# Antibody recognition of the UPF0213 protein EH105704_02_02120

The target, the bacterial UPF0213 protein EH105704_02_02120, has the sequence: MNCWFLYLIRTADNRLYTGITTDTQRRLLQHQAGKGARALRGKGELTMVFTEKIGERSLALRIEYRIKQLPKQEKERLVAGEVALTDLFADLPAPAIRND

The starting binder is an antibody Fv: VH: QVQLVQSGAEVKKPGSSVKVSCKASGGISDSLVIHWVRQAPGQGLEWMGEIFVDQGDADYNQRFKGRVTITADESTSTAYMELSSLRSEDTAVYYCARDLPPSPVFTMDIWGQGTLVTVSS VL: DIVMTQTPLSLSVTPGQPASISCRSSQSLDVKLFGPLLHWYLQKPGQSPQLLIYEVSNRFSGVPDRFSGSGSGTDFTLKISRVEAEDVGVYYCMQENKSPHTFGQGTKLEIK

The site centers on a target helix running through Arg57, Leu61, Arg62 and Tyr65. Beside it lie the strand residues Trp4, Ile20 and Thr21, and Arg27 of another helix. Antibody residues are marked HC (heavy chain) or LC (light chain), and unmarked residues belong to the target. Numbering is sequential along each chain.

All structures and outcomes here are computed predictions, and real binding may differ.

## The heavy-chain loops and the light-chain margin

The first variant combines HC p.Asp54Tyr with LC p.Tyr54Met, and predicted affinity is essentially unchanged. In CDR-H2, HC Asp54 forms a salt bridge with Arg27, which the tyrosine only grazes. The LC position, in the framework, has no lasting target contact before or after. The salt bridge appears dispensable, and the starting sequence remains the best design so far.

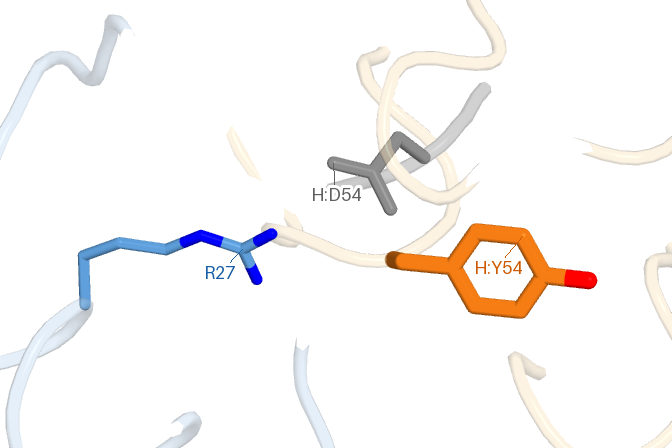
HC p.Asp54Tyr beside Arg27, with the old side chain gray, the new one orange and target residues blue, as in all close-ups. These views use one predicted model apiece and draw its polar contacts as dashes; some don't hold up in repeat predictions, and the text doesn't count them.

HC p.Phe106Gly, in CDR-H3, is predicted to be tolerated. The phenylalanine lies against Leu61, Arg62 and Tyr65, and its backbone hydrogen-bonds to Arg62. Glycine retains only a faint contact with Arg62. The contacts do not explain why so large a loss costs so little. With no gain, the mutation is not kept.

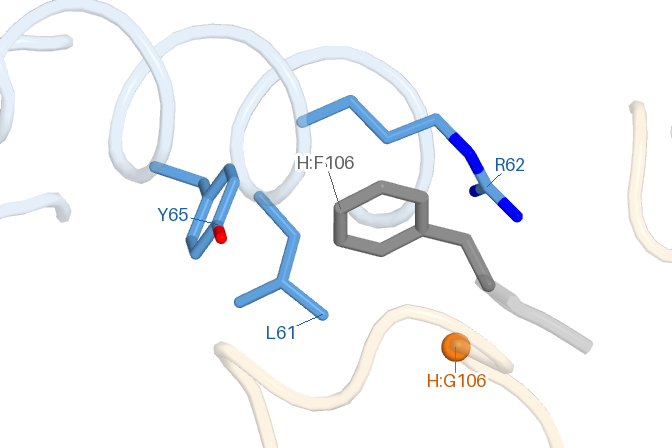
HC p.Phe106Gly with target Leu61, Arg62 and Tyr65.

Together, HC p.Asp57Tyr and LC p.Ser99Trp are predicted to weaken binding. HC Asp57, in CDR-H2, touches Trp4, hydrogen-bonds to Thr22 and pairs with Arg26. LC Ser99, in CDR-L3, rests on Met1 and bonds through its backbone to Glu56. The variant cannot be placed reliably on the target and is dropped. Either large ring might crowd its site, but their effects cannot be separated.

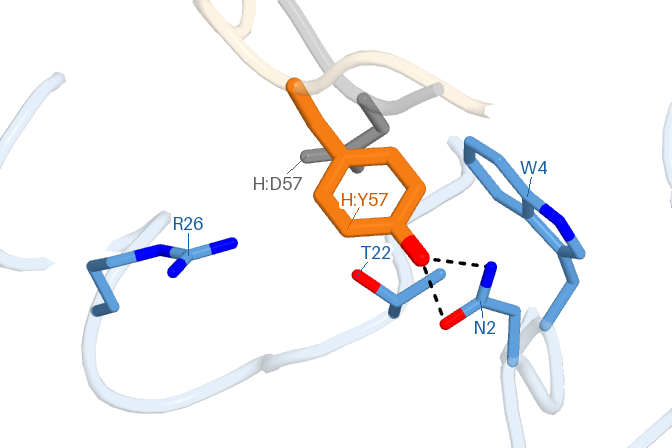
HC p.Asp57Tyr with target Asn2, Trp4, Thr22 and Arg26.

LC p.Phe60Ala leaves predicted affinity about level. Neither residue at this CDR-L2 position engages the target steadily, which probably accounts for the indifference. Elsewhere, HC Phe52 gains contact with Leu61 while LC Ser99 loses its bond to Glu56. The starting design stands.

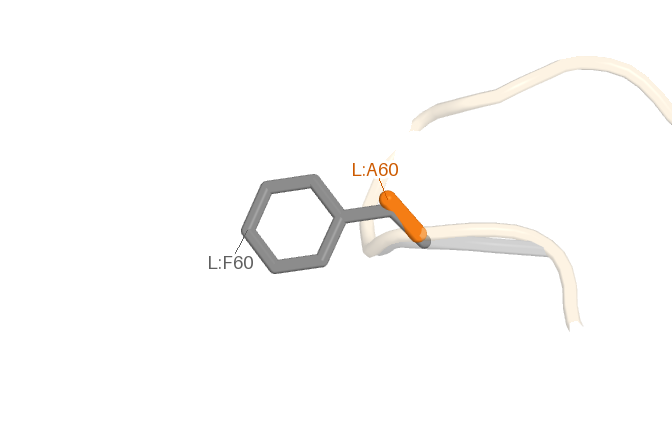
LC p.Phe60Ala, with the old binder superposed on the new pose and no target residue near enough to draw.

With HC p.Ser31Asn, predicted affinity increases. The CDR-H1 serine has no stable partner, whereas asparagine hydrogen-bonds to Glu64 on the central helix. Its longer side chain presumably brings an amide donor within reach of the carboxylate. This variant becomes the best design so far.

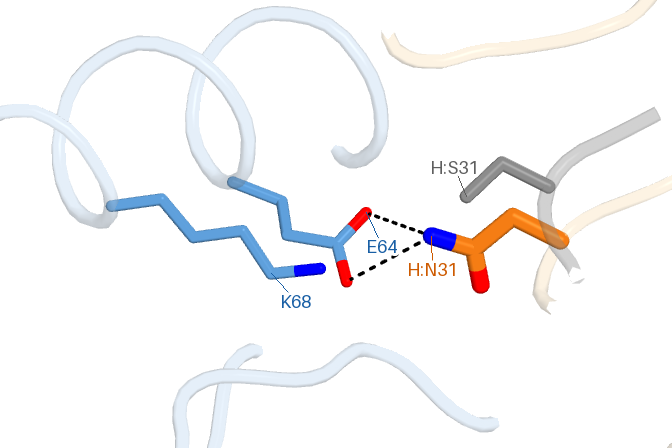
HC p.Ser31Asn with target Glu64 and Lys68.

## CDR-L1 and the central helix

The pairing of LC p.Phe34Tyr and LC p.Ser99Tyr is computed to be unfavorable. LC Phe34, in CDR-L1, nestles among Leu59, Ile63, Arg62 and Arg66, while LC Ser99 contacts Met1 and Glu56. No dependable pose emerges for the variant, which is set aside. A hydroxyl in a largely nonpolar niche could be responsible, as could added bulk in CDR-L3.

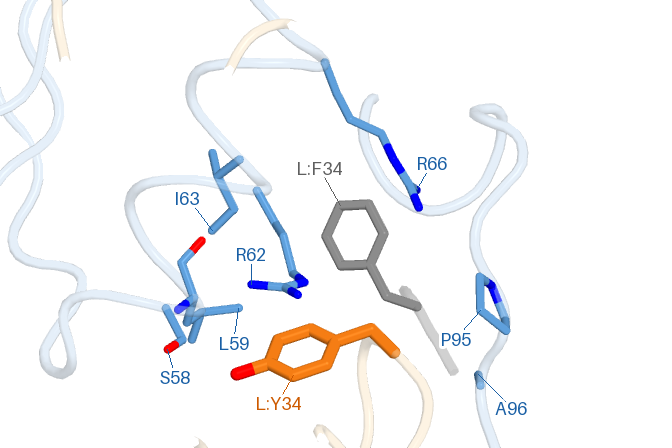
LC p.Phe34Tyr among target residues including Leu59, Arg62, Ile63 and Arg66.

On its own, LC p.Phe34Trp is predicted to weaken binding. Tryptophan keeps Leu59, Arg62 and Arg66 as neighbors but trades Ile63 for Phe89. Other contacts also lapse: HC Asp57 packing with Thr22, the HC Ala58 backbone bond to Asn2, and LC Lys32 with Asp91. The larger ring may fit the helix less well and shift the antibody, so phenylalanine stays.

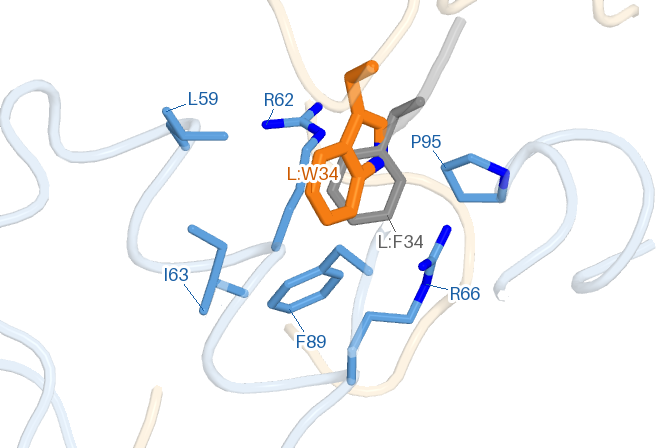
LC p.Phe34Trp with target Leu59, Arg62, Ile63, Arg66, Phe89 and Pro95.

When HC p.Asp59Leu accompanies LC p.Phe34Met, predicted affinity decreases sharply. HC Asp59, in CDR-H2, only brushes Met1 and Asn2, whereas LC Phe34 is well seated on the helix. Flexible methionine may be a poor substitute for a flat ring, but with two mutations and an uncertain pose the cause is unresolved. Neither is retained.

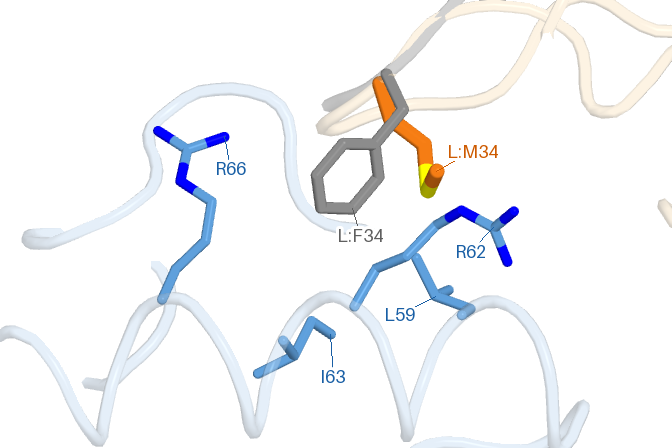
LC p.Phe34Met, superposed on the earlier design's pose, with target Leu59, Arg62, Ile63 and Arg66.

LC p.Leu33Gly with LC p.Leu37Phe is predicted to strengthen binding greatly. Both lie in CDR-L1. LC Leu33 leans on Arg66, Phe89 and Leu92; glycine gives up that packing and hydrogen-bonds to Arg66 through its backbone. LC Leu37 reaches only Arg62, while phenylalanine also covers Ser58 and Leu59. Meanwhile, LC Glu96 loses its interactions with Arg57 and Ser58. A more pliable loop and broader coverage of the helix may both contribute, though neither mutation is tested alone. Both join the best design so far.

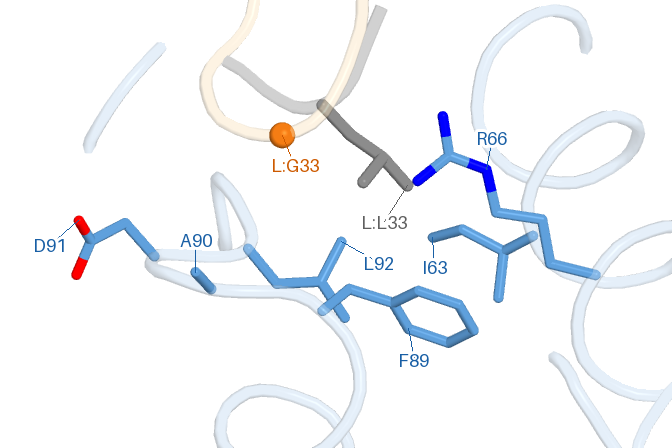
LC p.Leu33Gly among target residues including Arg66, Phe89 and Leu92.

## Around Glu56, Arg57 and Arg62

LC p.Asn97Pro, in CDR-L3, is predicted to be damaging. Asparagine just skims Glu56, and proline skims Glu56 and Ser58. Nearby, LC Lys98 and LC Ser99 lose contacts with Glu56, and LC Phe37 parts from Leu59. New hydrogen bonds, from HC Asp30 to Tyr17 and LC Glu96 to Ser58, apparently fail to compensate. Proline's constrained backbone may reshape the loop, and it is not adopted.

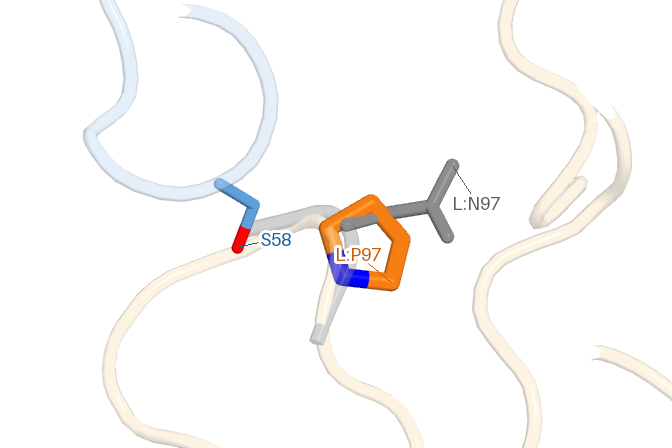
LC p.Asn97Pro beside target Ser58.

For HC p.Glu50Tyr, the computed effect is neutral. The CDR-H2 glutamate forms a salt bridge with Arg57. Tyrosine loses that pairing but still lies against the arginine, and both touches and hydrogen-bonds to Trp4. HC Asp57 also gains bonds to Thr21 and the Thr22 backbone. The exchange seems even, and glutamate remains.

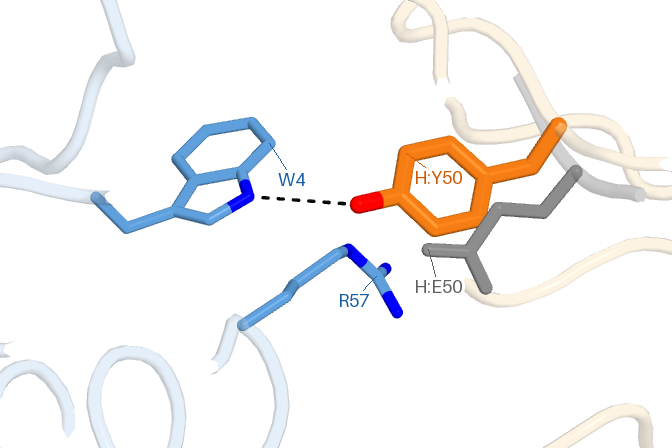
HC p.Glu50Tyr with target Trp4 and Arg57.

A variant carrying LC p.Phe34Tyr and LC p.Glu55Arg is computed to be strongly unfavorable. LC Glu55, in CDR-L2, forms a salt bridge with Arg62, which LC Phe34 also contacts. Reversing the charge would plausibly repel this arginine, and the tyrosine may add its own penalty. The modelled complex is too uncertain to confirm either idea, and both mutations are discarded.

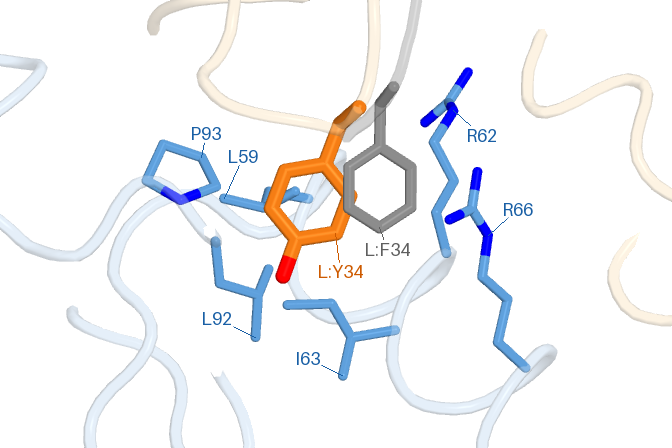
LC p.Phe34Tyr, superposed on the earlier design's pose, near target residues including Leu59, Arg62, Ile63 and Arg66.

Predicted affinity holds steady with LC p.Lys98Arg. Both long, basic side chains rest against Glu56 from CDR-L3, so the swap seems to offer nothing new. Lysine is kept.

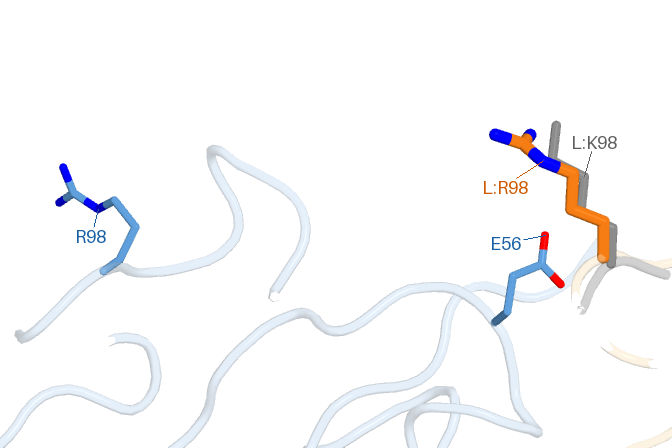
LC p.Lys98Arg with Glu56 and the target's own Arg98.

## CDR-H2 and the strands

HC p.Asp57Val brings a large increase in predicted affinity. In the best design so far, the aspartate hydrogen-bonds to Thr22 and forms a salt bridge with Arg26. Valine abandons both and sits against Trp4. A compact nonpolar group probably suits the indole surface, while the carboxylate's bonds may not repay the cost of shedding water. Size could also matter, although the earlier tyrosine here came with a second mutation. Valine is carried forward.

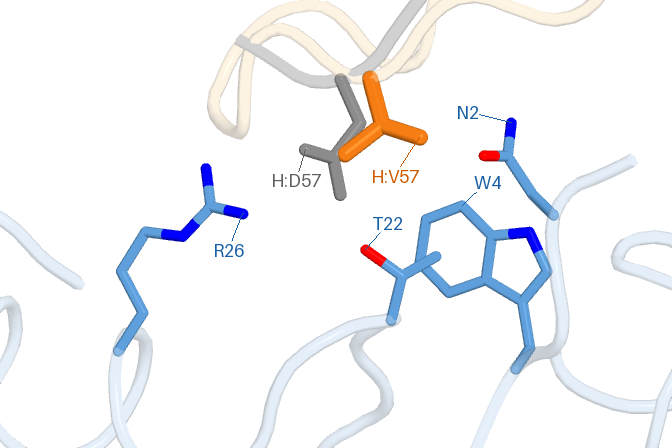
HC p.Asp57Val with target Asn2, Trp4, Thr22 and Arg26.

HC p.Gln55Leu is predicted to be tolerated, without advantage. Glutamine hydrogen-bonds to Thr21 and the Ile20 backbone. Leucine cannot do so, but it preserves the packing against Thr21 and Arg27 and adds Trp4. Nonpolar contact appears to offset the lost bonds, and glutamine stays.

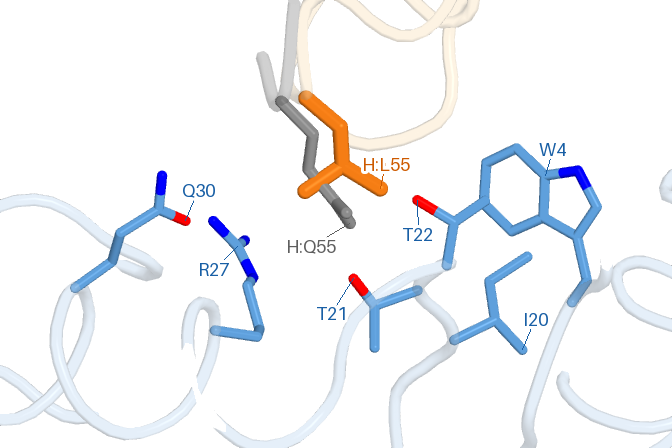
HC p.Gln55Leu with target Trp4, Ile20, Thr21, Thr22, Arg27 and Gln30.

## The interface as a whole

The best design overall carries HC p.Ser31Asn, HC p.Asp57Val, LC p.Leu33Gly and LC p.Leu37Phe. Its interface is modelled with confidence, and its predicted affinity is far above that of the start.

Its sequence is: VH: QVQLVQSGAEVKKPGSSVKVSCKASGGISDNLVIHWVRQAPGQGLEWMGEIFVDQGVADYNQRFKGRVTITADESTSTAYMELSSLRSEDTAVYYCARDLPPSPVFTMDIWGQGTLVTVSS VL: DIVMTQTPLSLSVTPGQPASISCRSSQSLDVKGFGPFLHWYLQKPGQSPQLLIYEVSNRFSGVPDRFSGSGSGTDFTLKISRVEAEDVGVYYCMQENKSPHTFGQGTKLEIK

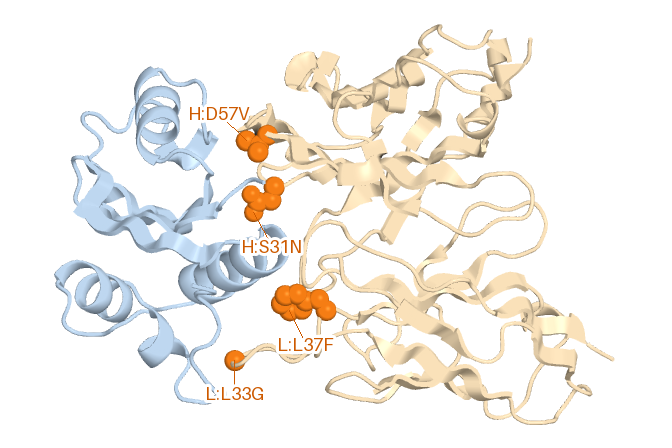
The final complex, with the target pale blue, the binder pale orange and side chains that differ from the start as orange spheres.

Along the central helix, the predictions favor phenyl rings at LC 34 and LC 37, the latter together with glycine at LC 33, and an asparagine at HC 31 to reach Glu64. On the strands, they favor a compact hydrophobic residue at HC 57, joining HC Phe52 against Trp4.

Acidic residues meet the helix arginines: HC Glu50 and HC Asp99 at Arg57, LC Glu55 at Arg62, and LC Glu96 at both in the final model. Not every contact appears essential, however, since HC 50, 54, 55 and 106 each accept a quite different residue with little predicted change.

The predictions disfavor tryptophan at LC 34 and proline at LC 97. On the weaker evidence of paired mutations, they also caution against other replacements of LC Phe34, a positive charge at LC 55, leucine at HC 59, and large aromatic residues at LC 99 or HC 57.